Q: The target is subunit 5 of pertussis toxin, from Bordetella pertussis, and the binder is an antibody Fv.

Target sequence: GLPTHLYKNFTVQELALKLKGKNQEFCLTAFMSGRSLVRACLSDAGHEHDTWFDTMLGFAISAYALKSRIALTVEDSPYPGTPGDLLELQICPLNGYCE

Starting heavy and light chains: VH: EVQLVESGGGLVQPGGSLRLSCAASGFTSKVLIMNWVRQAPGKGLEWVGEIIDIFGTITTHYAESVKGRFTISRDDSKNSLYLQMNSLKTEDTAVYYCAREHVIFRNEGQPKPKPPPWGQGTTVTVSS VL: DIVMTQTPLSLSVTPGQPASISCKSSQSLLLYEGHAALNWVLQKPGQSPQRLIYEVSNRFSGVPDRFSGSGSGTDFTLKISRVEAEDVGVYYCMQTLQGTTFGQGTKLEIK

Modelled complex:
Amino acid sequence: GLPTHLYKNFTVQELALKLKGKNQEFCLTAFMSGRSLVRACLSDAGHEHDTWFDTMLGFAISAYALKSRIALTVEDSPYPGTPGDLLELQICPLNGYCE
Amino acid sequence: EVQLVESGGGLVQPGGSLRLSCAASGFTSKVLIMNWVRQAPGKGLEWVGEIIDIFGTITTHYAESVKGRFTISRDDSKNSLYLQMNSLKTEDTAVYYCAREHVIFRNEGQPKPKPPPWGQGTTVTVSS
Amino acid sequence: DIVMTQTPLSLSVTPGQPASISCKSSQSLLLYEGHAALNWVLQKPGQSPQRLIYEVSNRFSGVPDRFSGSGSGTDFTLKISRVEAEDVGVYYCMQTLQGTTFGQGTKLEIK
């Protein structure tokens, strides 16, 4: 598979939900000091009969609304300059950091 | 392609005010980090402040030496960055540069980035 | 505030010889997983500053291979393997972890 990366202590700056063909997709953009951005998206393709997409969207909305630090695991895109695939999302401790 | 041009410099008395502009061609990103940097005659580079615009969420930060006197603002409709300088002192005499900061998009396999641009500078002289 | 200290402040080099500039920060510039917010800038005589290196060791496009950066945490080095006449100017290290802070600059001259 494509490489995966763990990014800790970023904050969600934008969250967007859209249709991509017949599927829903949300994307987040997260920022960290030192001028780093990560973009990652999740599609509901292959999840039409489970709650994975909705659960992850709920986590993302909560992180955005609370302005919480997060850790996220992202699989690289095969297409340069495009967002990777969001695999995991953790909301860091309140008023704290992910270790 | 992206070029930055500063303007608005000049001679001003201590206690006066001056507004510098930084015109940009090609602001197309929803992510923009811009700096004002100054250089007094014969001296090194000194950071003045920054504006960080991440998808419409704007924050500014300033060097302690100018905090409360200088304000950075942006006008998206004119692709311009401004530095409002109030209560000017003789030690504010310098060439003022606007500069774009490099933002790293992790996980996207980007080619080697081009150096982010600096303007040519505009001169501010604060003198009696 | 983060203080950046460069050594030497002035350097005179015979063409073709190496040069080395040291930069120390008053506190760690580590971001995460070994990345650090340390950059190098060159100001050639009569010109605006130009970026050379970001995150310690990454050259911007168009920067010659003879420039290399290294270091970690608080101690950083810029090396020029073979100095050329076009390399004259003042070199600044620059932290971008908390706002921006420049070192004092190192003036490179040709003997």

Where is the site?

A: It spans target strands around Y7, E14 and F31 to R39, plus the loop from D76 to P83. All structures and binding changes here come from computer prediction, not laboratory measurement. Numbering is sequential along each chain, and binder residues are marked heavy or light.

Q: The first step is Y to M at light position 32, in CDR-L1, where the tyrosine rests against target Y7 and F10. Is predicted binding gained or reduced?

A: Neither, so the starting design remains the template, the best so far. Methionine only grazes target F10, M32 and S36, which suggests the ring's packing is dispensable.

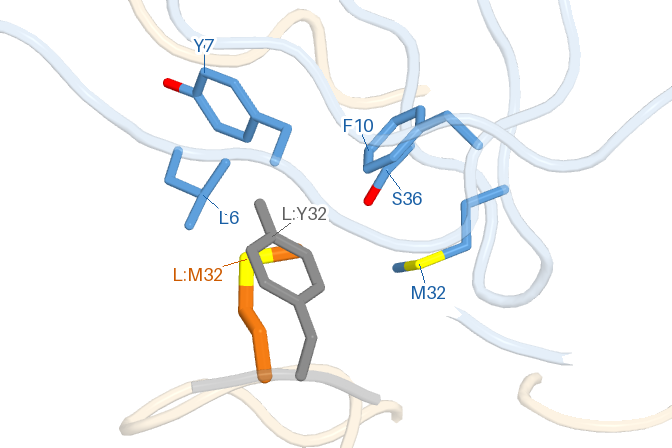
Y to M at light position 32, with the old side chain gray, the new one orange and target residues, including Y7 and F10, blue. The close-ups each come from a single predicted structure, whose polar contacts are dashed; the discussion ignores those that don't recur across predictions.

Q: Light E33 just brushes target L6. Could E to G at position 33 boost affinity?

A: No, predicted binding stays level, and the template stands. Glycine makes no steady contact, while light Y32 trades target Y7 for K8, N9 and Y97. The glutamate probably contributes little.

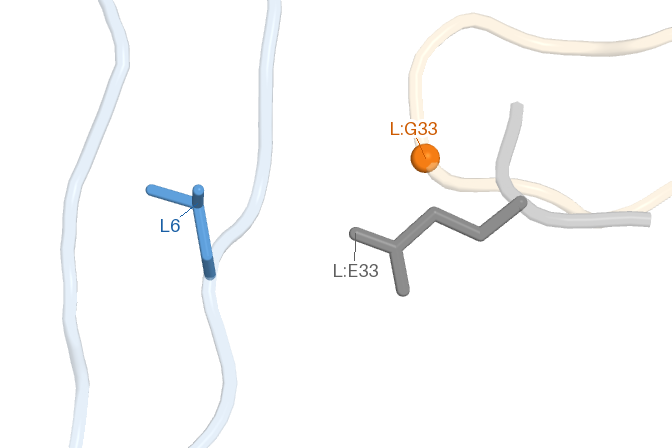
E to G at light position 33, beside target L6.

Q: Next come F to H at heavy position 55, I to V at heavy 104, N to R at heavy 107 and T to S at light 96. Heavy F55 lies against target E14 and T29, heavy I104 pairs backbones with target R35 and L37, and heavy N107 hydrogen-bonds to the target R39 backbone. Light T96 skims target G34 and R35. Does this leave binding unchanged?

A: No, predicted binding probably goes down, so the set is dropped. Histidine adds a hydrogen bond to target E14, valine keeps the pairing, arginine reaches target H5 and forms a salt bridge with D76, and serine bonds backbone to backbone with target G34. These contacts don't explain a loss, and no single substitution can be blamed.

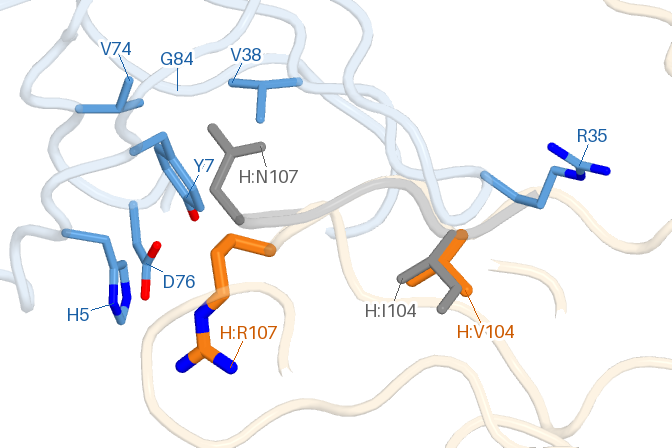
N to R at heavy position 107 and I to V at heavy 104, with target H5, R35 and D76.

Q: Light L31 sits against target M32 and G34. Is binding gained or reduced with L to M at position 31?

A: Gained, in the prediction, and this becomes the template. Methionine keeps both partners, and light T96 gains a backbone hydrogen bond with target G34. A flexible, unbranched side chain may let the light chain settle better against this turn.

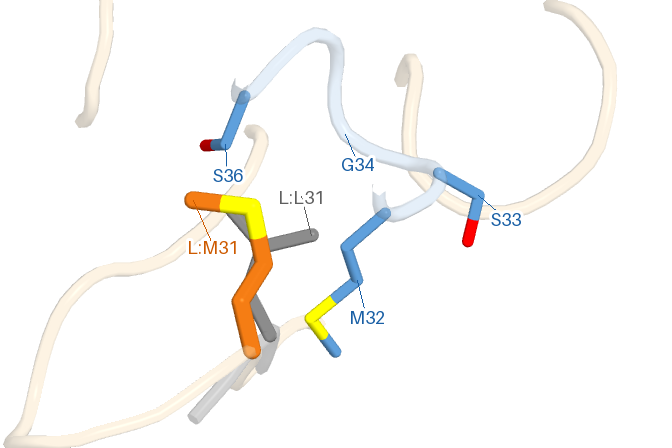
L to M at light position 31, with target M32, S33, G34 and S36.

Q: In CDR-H3, heavy G109 grazes target P80. Could G to P at position 109 strengthen binding?

A: No, it is expected to stay level, so glycine stays. Proline nestles against target P78, Y79 and P80, but heavy E108 loses its hold on target G81 and T82. Gains and losses may cancel.

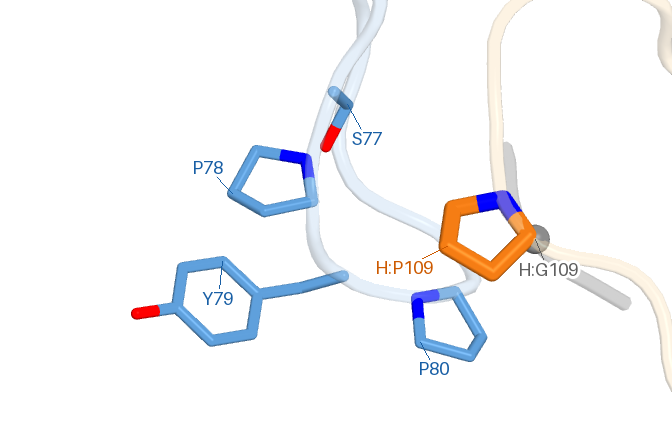
G to P at heavy position 109, with target S77 to P80.

Q: Heavy V103 leans on target L37. Does V to I at position 103 leave binding unchanged?

A: Yes, as modelled, and the template is retained. Isoleucine meets the same leucine, so either branched hydrophobic residue seems adequate.

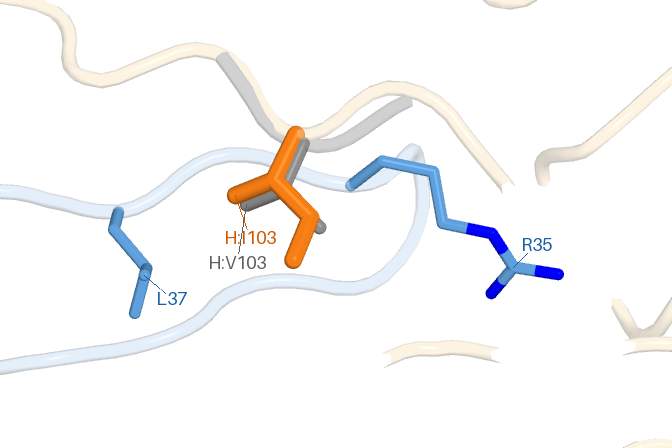
V to I at heavy position 103, with target R35 and L37.

Q: In CDR-H2, heavy I52 lightly contacts target F31 and R35. Is binding gained or reduced with I to K at position 52?

A: Probably reduced, by the prediction, so isoleucine stays. Lysine puts a positive charge near target R35, and heavy I33 loses contact with target F31. Repulsion plausibly outweighs a new salt bridge between heavy K30 and target E14.

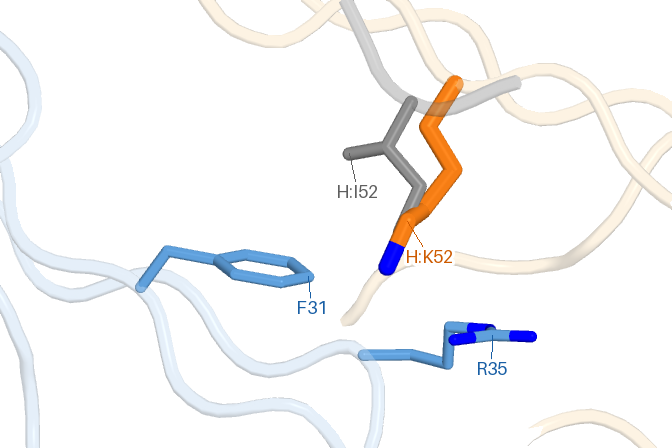
I to K at heavy position 52, with target F31 and R35.

Q: Heavy R106 lies against target Y7 and V38, hydrogen-bonds to S36 and pairs backbones with L37. Could R to K at position 106 boost affinity?

A: No, computed binding holds level, and arginine stays. Lysine loses the target V38 contact and S36 hydrogen bond, but touches Y7 and S36 and preserves the backbone pairing, which may matter more.

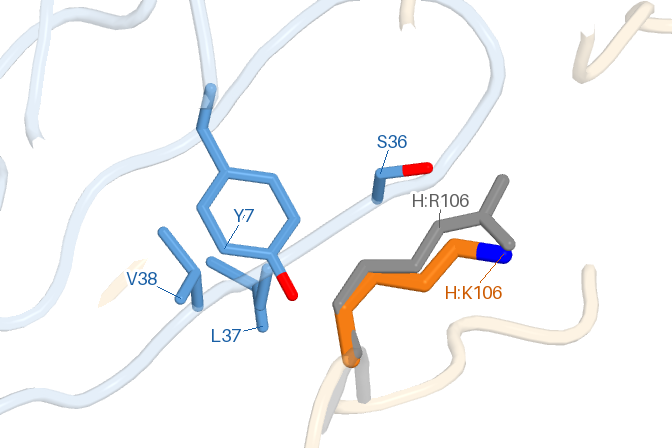
R to K at heavy position 106, with target Y7, S36, L37 and V38.

Q: Now take V to I at heavy position 103, N to G at heavy 107, G to E at light 34 and Q to R at light 98. In the template, heavy V103 contacts target L37, heavy N107 only skims target residues including Y7, R39 and D76, and neither light residue has a steady contact. Is binding unchanged?

A: No, predicted binding goes up, and all four enter the template. Isoleucine still meets target L37, and the light residues still lack steady contacts. The heavy G107 backbone hydrogen-bonds to target Y7 and S77, and heavy G109 now pairs with the backbone of target S77 and Y79. Glycine may let the two loops fit together, though this step alone cannot assign credit.

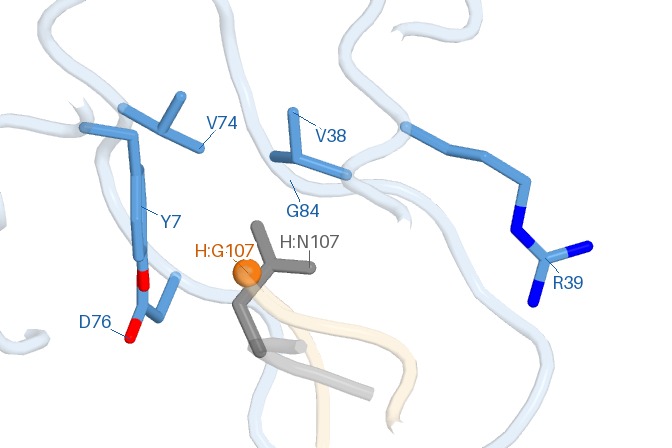
N to G at heavy position 107, with target Y7, V38, R39 and D76.

Q: Is binding gained or reduced with G to N at heavy position 107 alone, replacing the glycine that bonds to target Y7 and S77?

A: Reduced, according to the prediction, so glycine stays. Asparagine keeps the bond to target Y7, but heavy positions 107 and 109 both lose their bonds to target S77. This isolates a contribution from glycine, likely through its small size or backbone freedom.

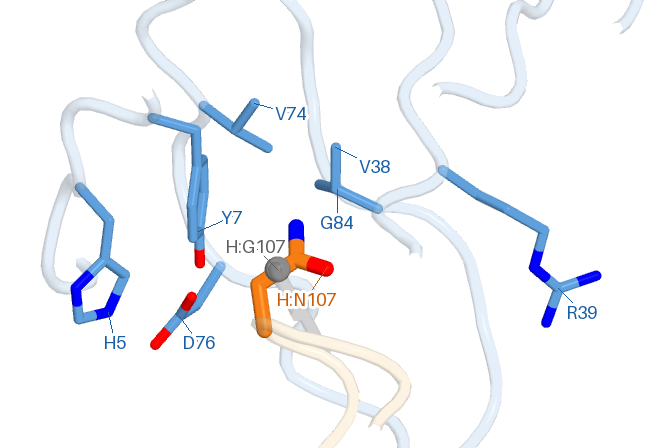
G to N at heavy position 107, with target Y7, V38, V74 and D76.

Q: In CDR-L3, light T96 now just brushes target G34 and R35. Could T to N at position 96 improve binding?

A: Yes, a slight gain is predicted, and asparagine joins the template. Its own contacts remain marginal, while heavy R106 gains packing against target S36. The contacts offer no clear explanation, and the effect may be indirect.

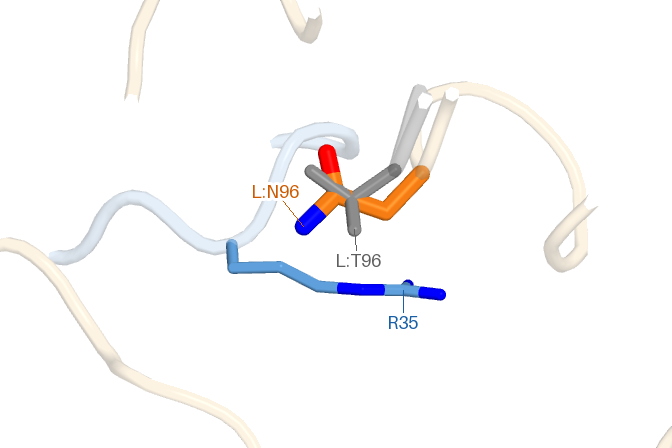
T to N at light position 96, beside target R35.

Q: Another step combines I to V at heavy position 103, G to N at heavy 107, G to P at heavy 109 and M to L at light 31. The isoleucine touches target L37, the glycines bond to target Y7, S77 and Y79, and the methionine meets target M32 and G34. Does binding stay the same?

A: No, modelled binding goes down, and the template stands. Valine and leucine keep the same partners, but the bonds to target S77 and Y79 vanish, with asparagine bonding to target Y7 and R39 and proline to target G81. Losing heavy G107 could account for the decline, although the others may contribute.

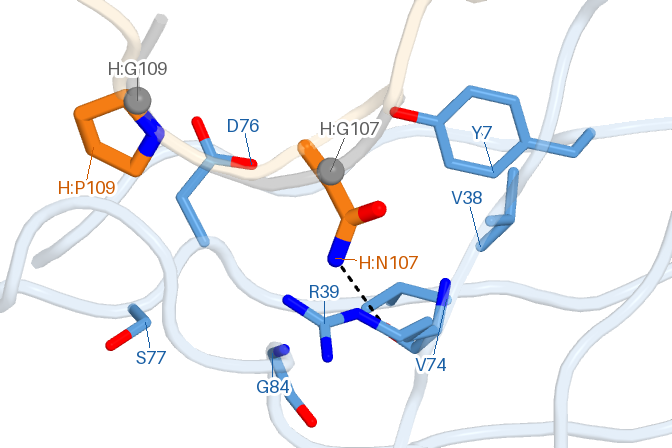
G to N at heavy position 107 and G to P at heavy 109, with target Y7, R39 and S77.

Q: In CDR-H1, heavy I33 presses against target F31 and R35. Is binding gained or reduced with I to E at position 33?

A: It is predicted to be reduced, so isoleucine stays. Glutamate forms a salt bridge with target R35 but gives up F31. The charge pair probably cannot repay the lost hydrophobic contact and the cost of taking a carboxylate out of water.

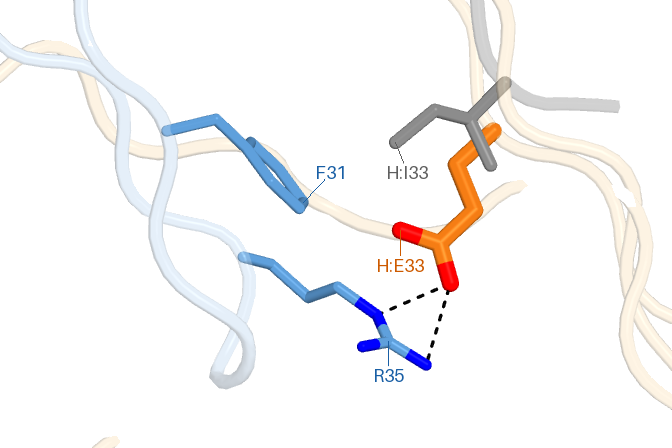
I to E at heavy position 33, with target F31 and R35.

Q: Light A37 scarcely reaches target G34. Could A to D at position 37 boost affinity?

A: No, computed binding stays level, and alanine is kept. Aspartate is equally peripheral. Elsewhere, light N96 gains packing against target R35 and heavy E108 loses its salt bridge to target R39, among shifts with little apparent net effect.

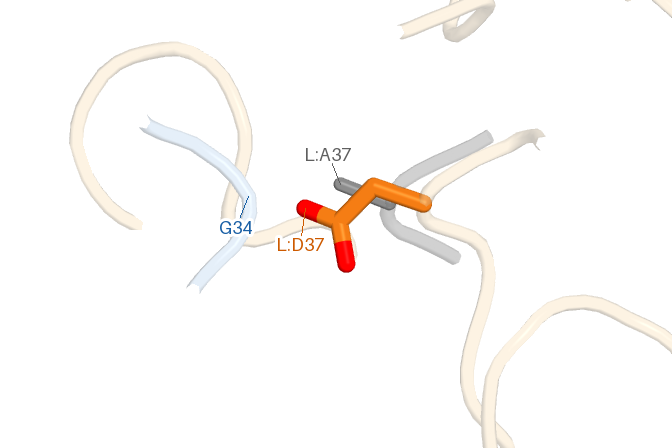
A to D at light position 37, beside target G34.

Q: Heavy H102 makes only glancing contact with target R35. Does H to W at position 102 leave binding unchanged?

A: No, predicted binding falls, so histidine stays. Tryptophan also hardly touches target R35, while heavy E101 switches from packing against that arginine to a salt bridge. The contacts don't explain the loss, though the larger ring might disturb CDR-H3.

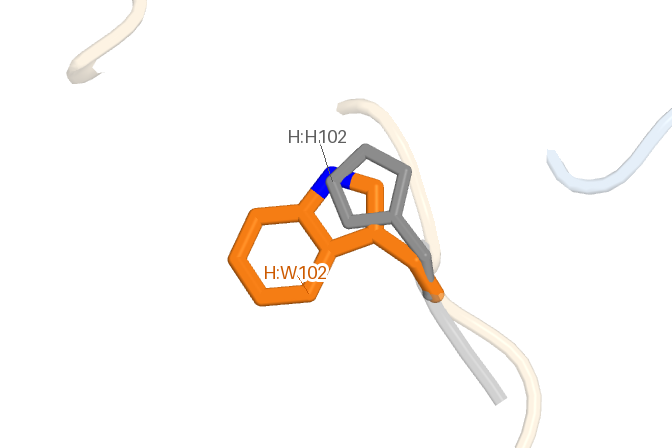
H to W at heavy position 102, with no target residue close enough to be drawn.

Q: Which design is best overall?

A: The current template, which carries heavy I103 and G107 with light M31, E34, N96 and R98. Its predicted binding is far better than the starting design's, and the modelled interface is moderately confident.

Its sequence: VH: EVQLVESGGGLVQPGGSLRLSCAASGFTSKVLIMNWVRQAPGKGLEWVGEIIDIFGTITTHYAESVKGRFTISRDDSKNSLYLQMNSLKTEDTAVYYCAREHIIFRGEGQPKPKPPPWGQGTTVTVSS VL: DIVMTQTPLSLSVTPGQPASISCKSSQSLLMYEEHAALNWVLQKPGQSPQRLIYEVSNRFSGVPDRFSGSGSGTDFTLKISRVEAEDVGVYYCMQNLRGTTFGQGTKLEIK

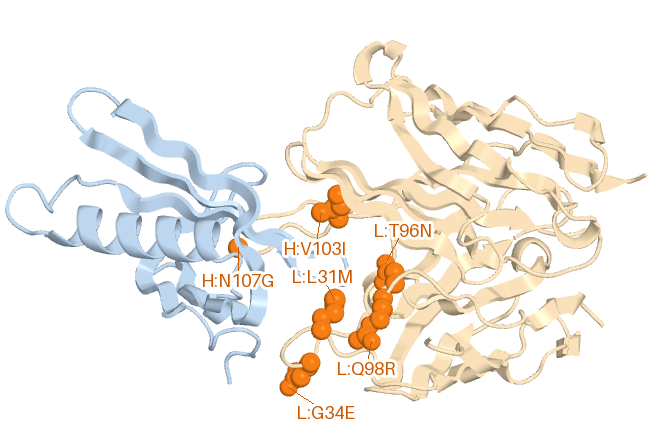
The whole final complex, with the target pale blue, the binder pale orange and side chains that differ from the start as orange spheres.

Q: What does this target want from a binder?

A: The predictions favor a CDR-H3 that binds through its backbone, with heavy I104 and R106 pairing along target R35 to L37, and glycines at heavy 107 and 109 meeting target S77 and Y79. Heavy G107 has direct support, as do methionine at light 31 and, slightly, asparagine at light 96.

They also favor hydrophobic cover for target F31 and L37, from isoleucine at heavy 33 and valine or isoleucine at heavy 103. Heavy V31, I54 and F105 add to that cover, and heavy E50 and E108 pair with target R35 and R39, though none of these is varied. Methionine at light 32 and lysine at heavy 106 appear tolerated.

The predictions disfavor asparagine at heavy 107, tryptophan at heavy 102, glutamate at heavy 33 despite its salt bridge, and probably a positive charge at heavy 52, beside target R35.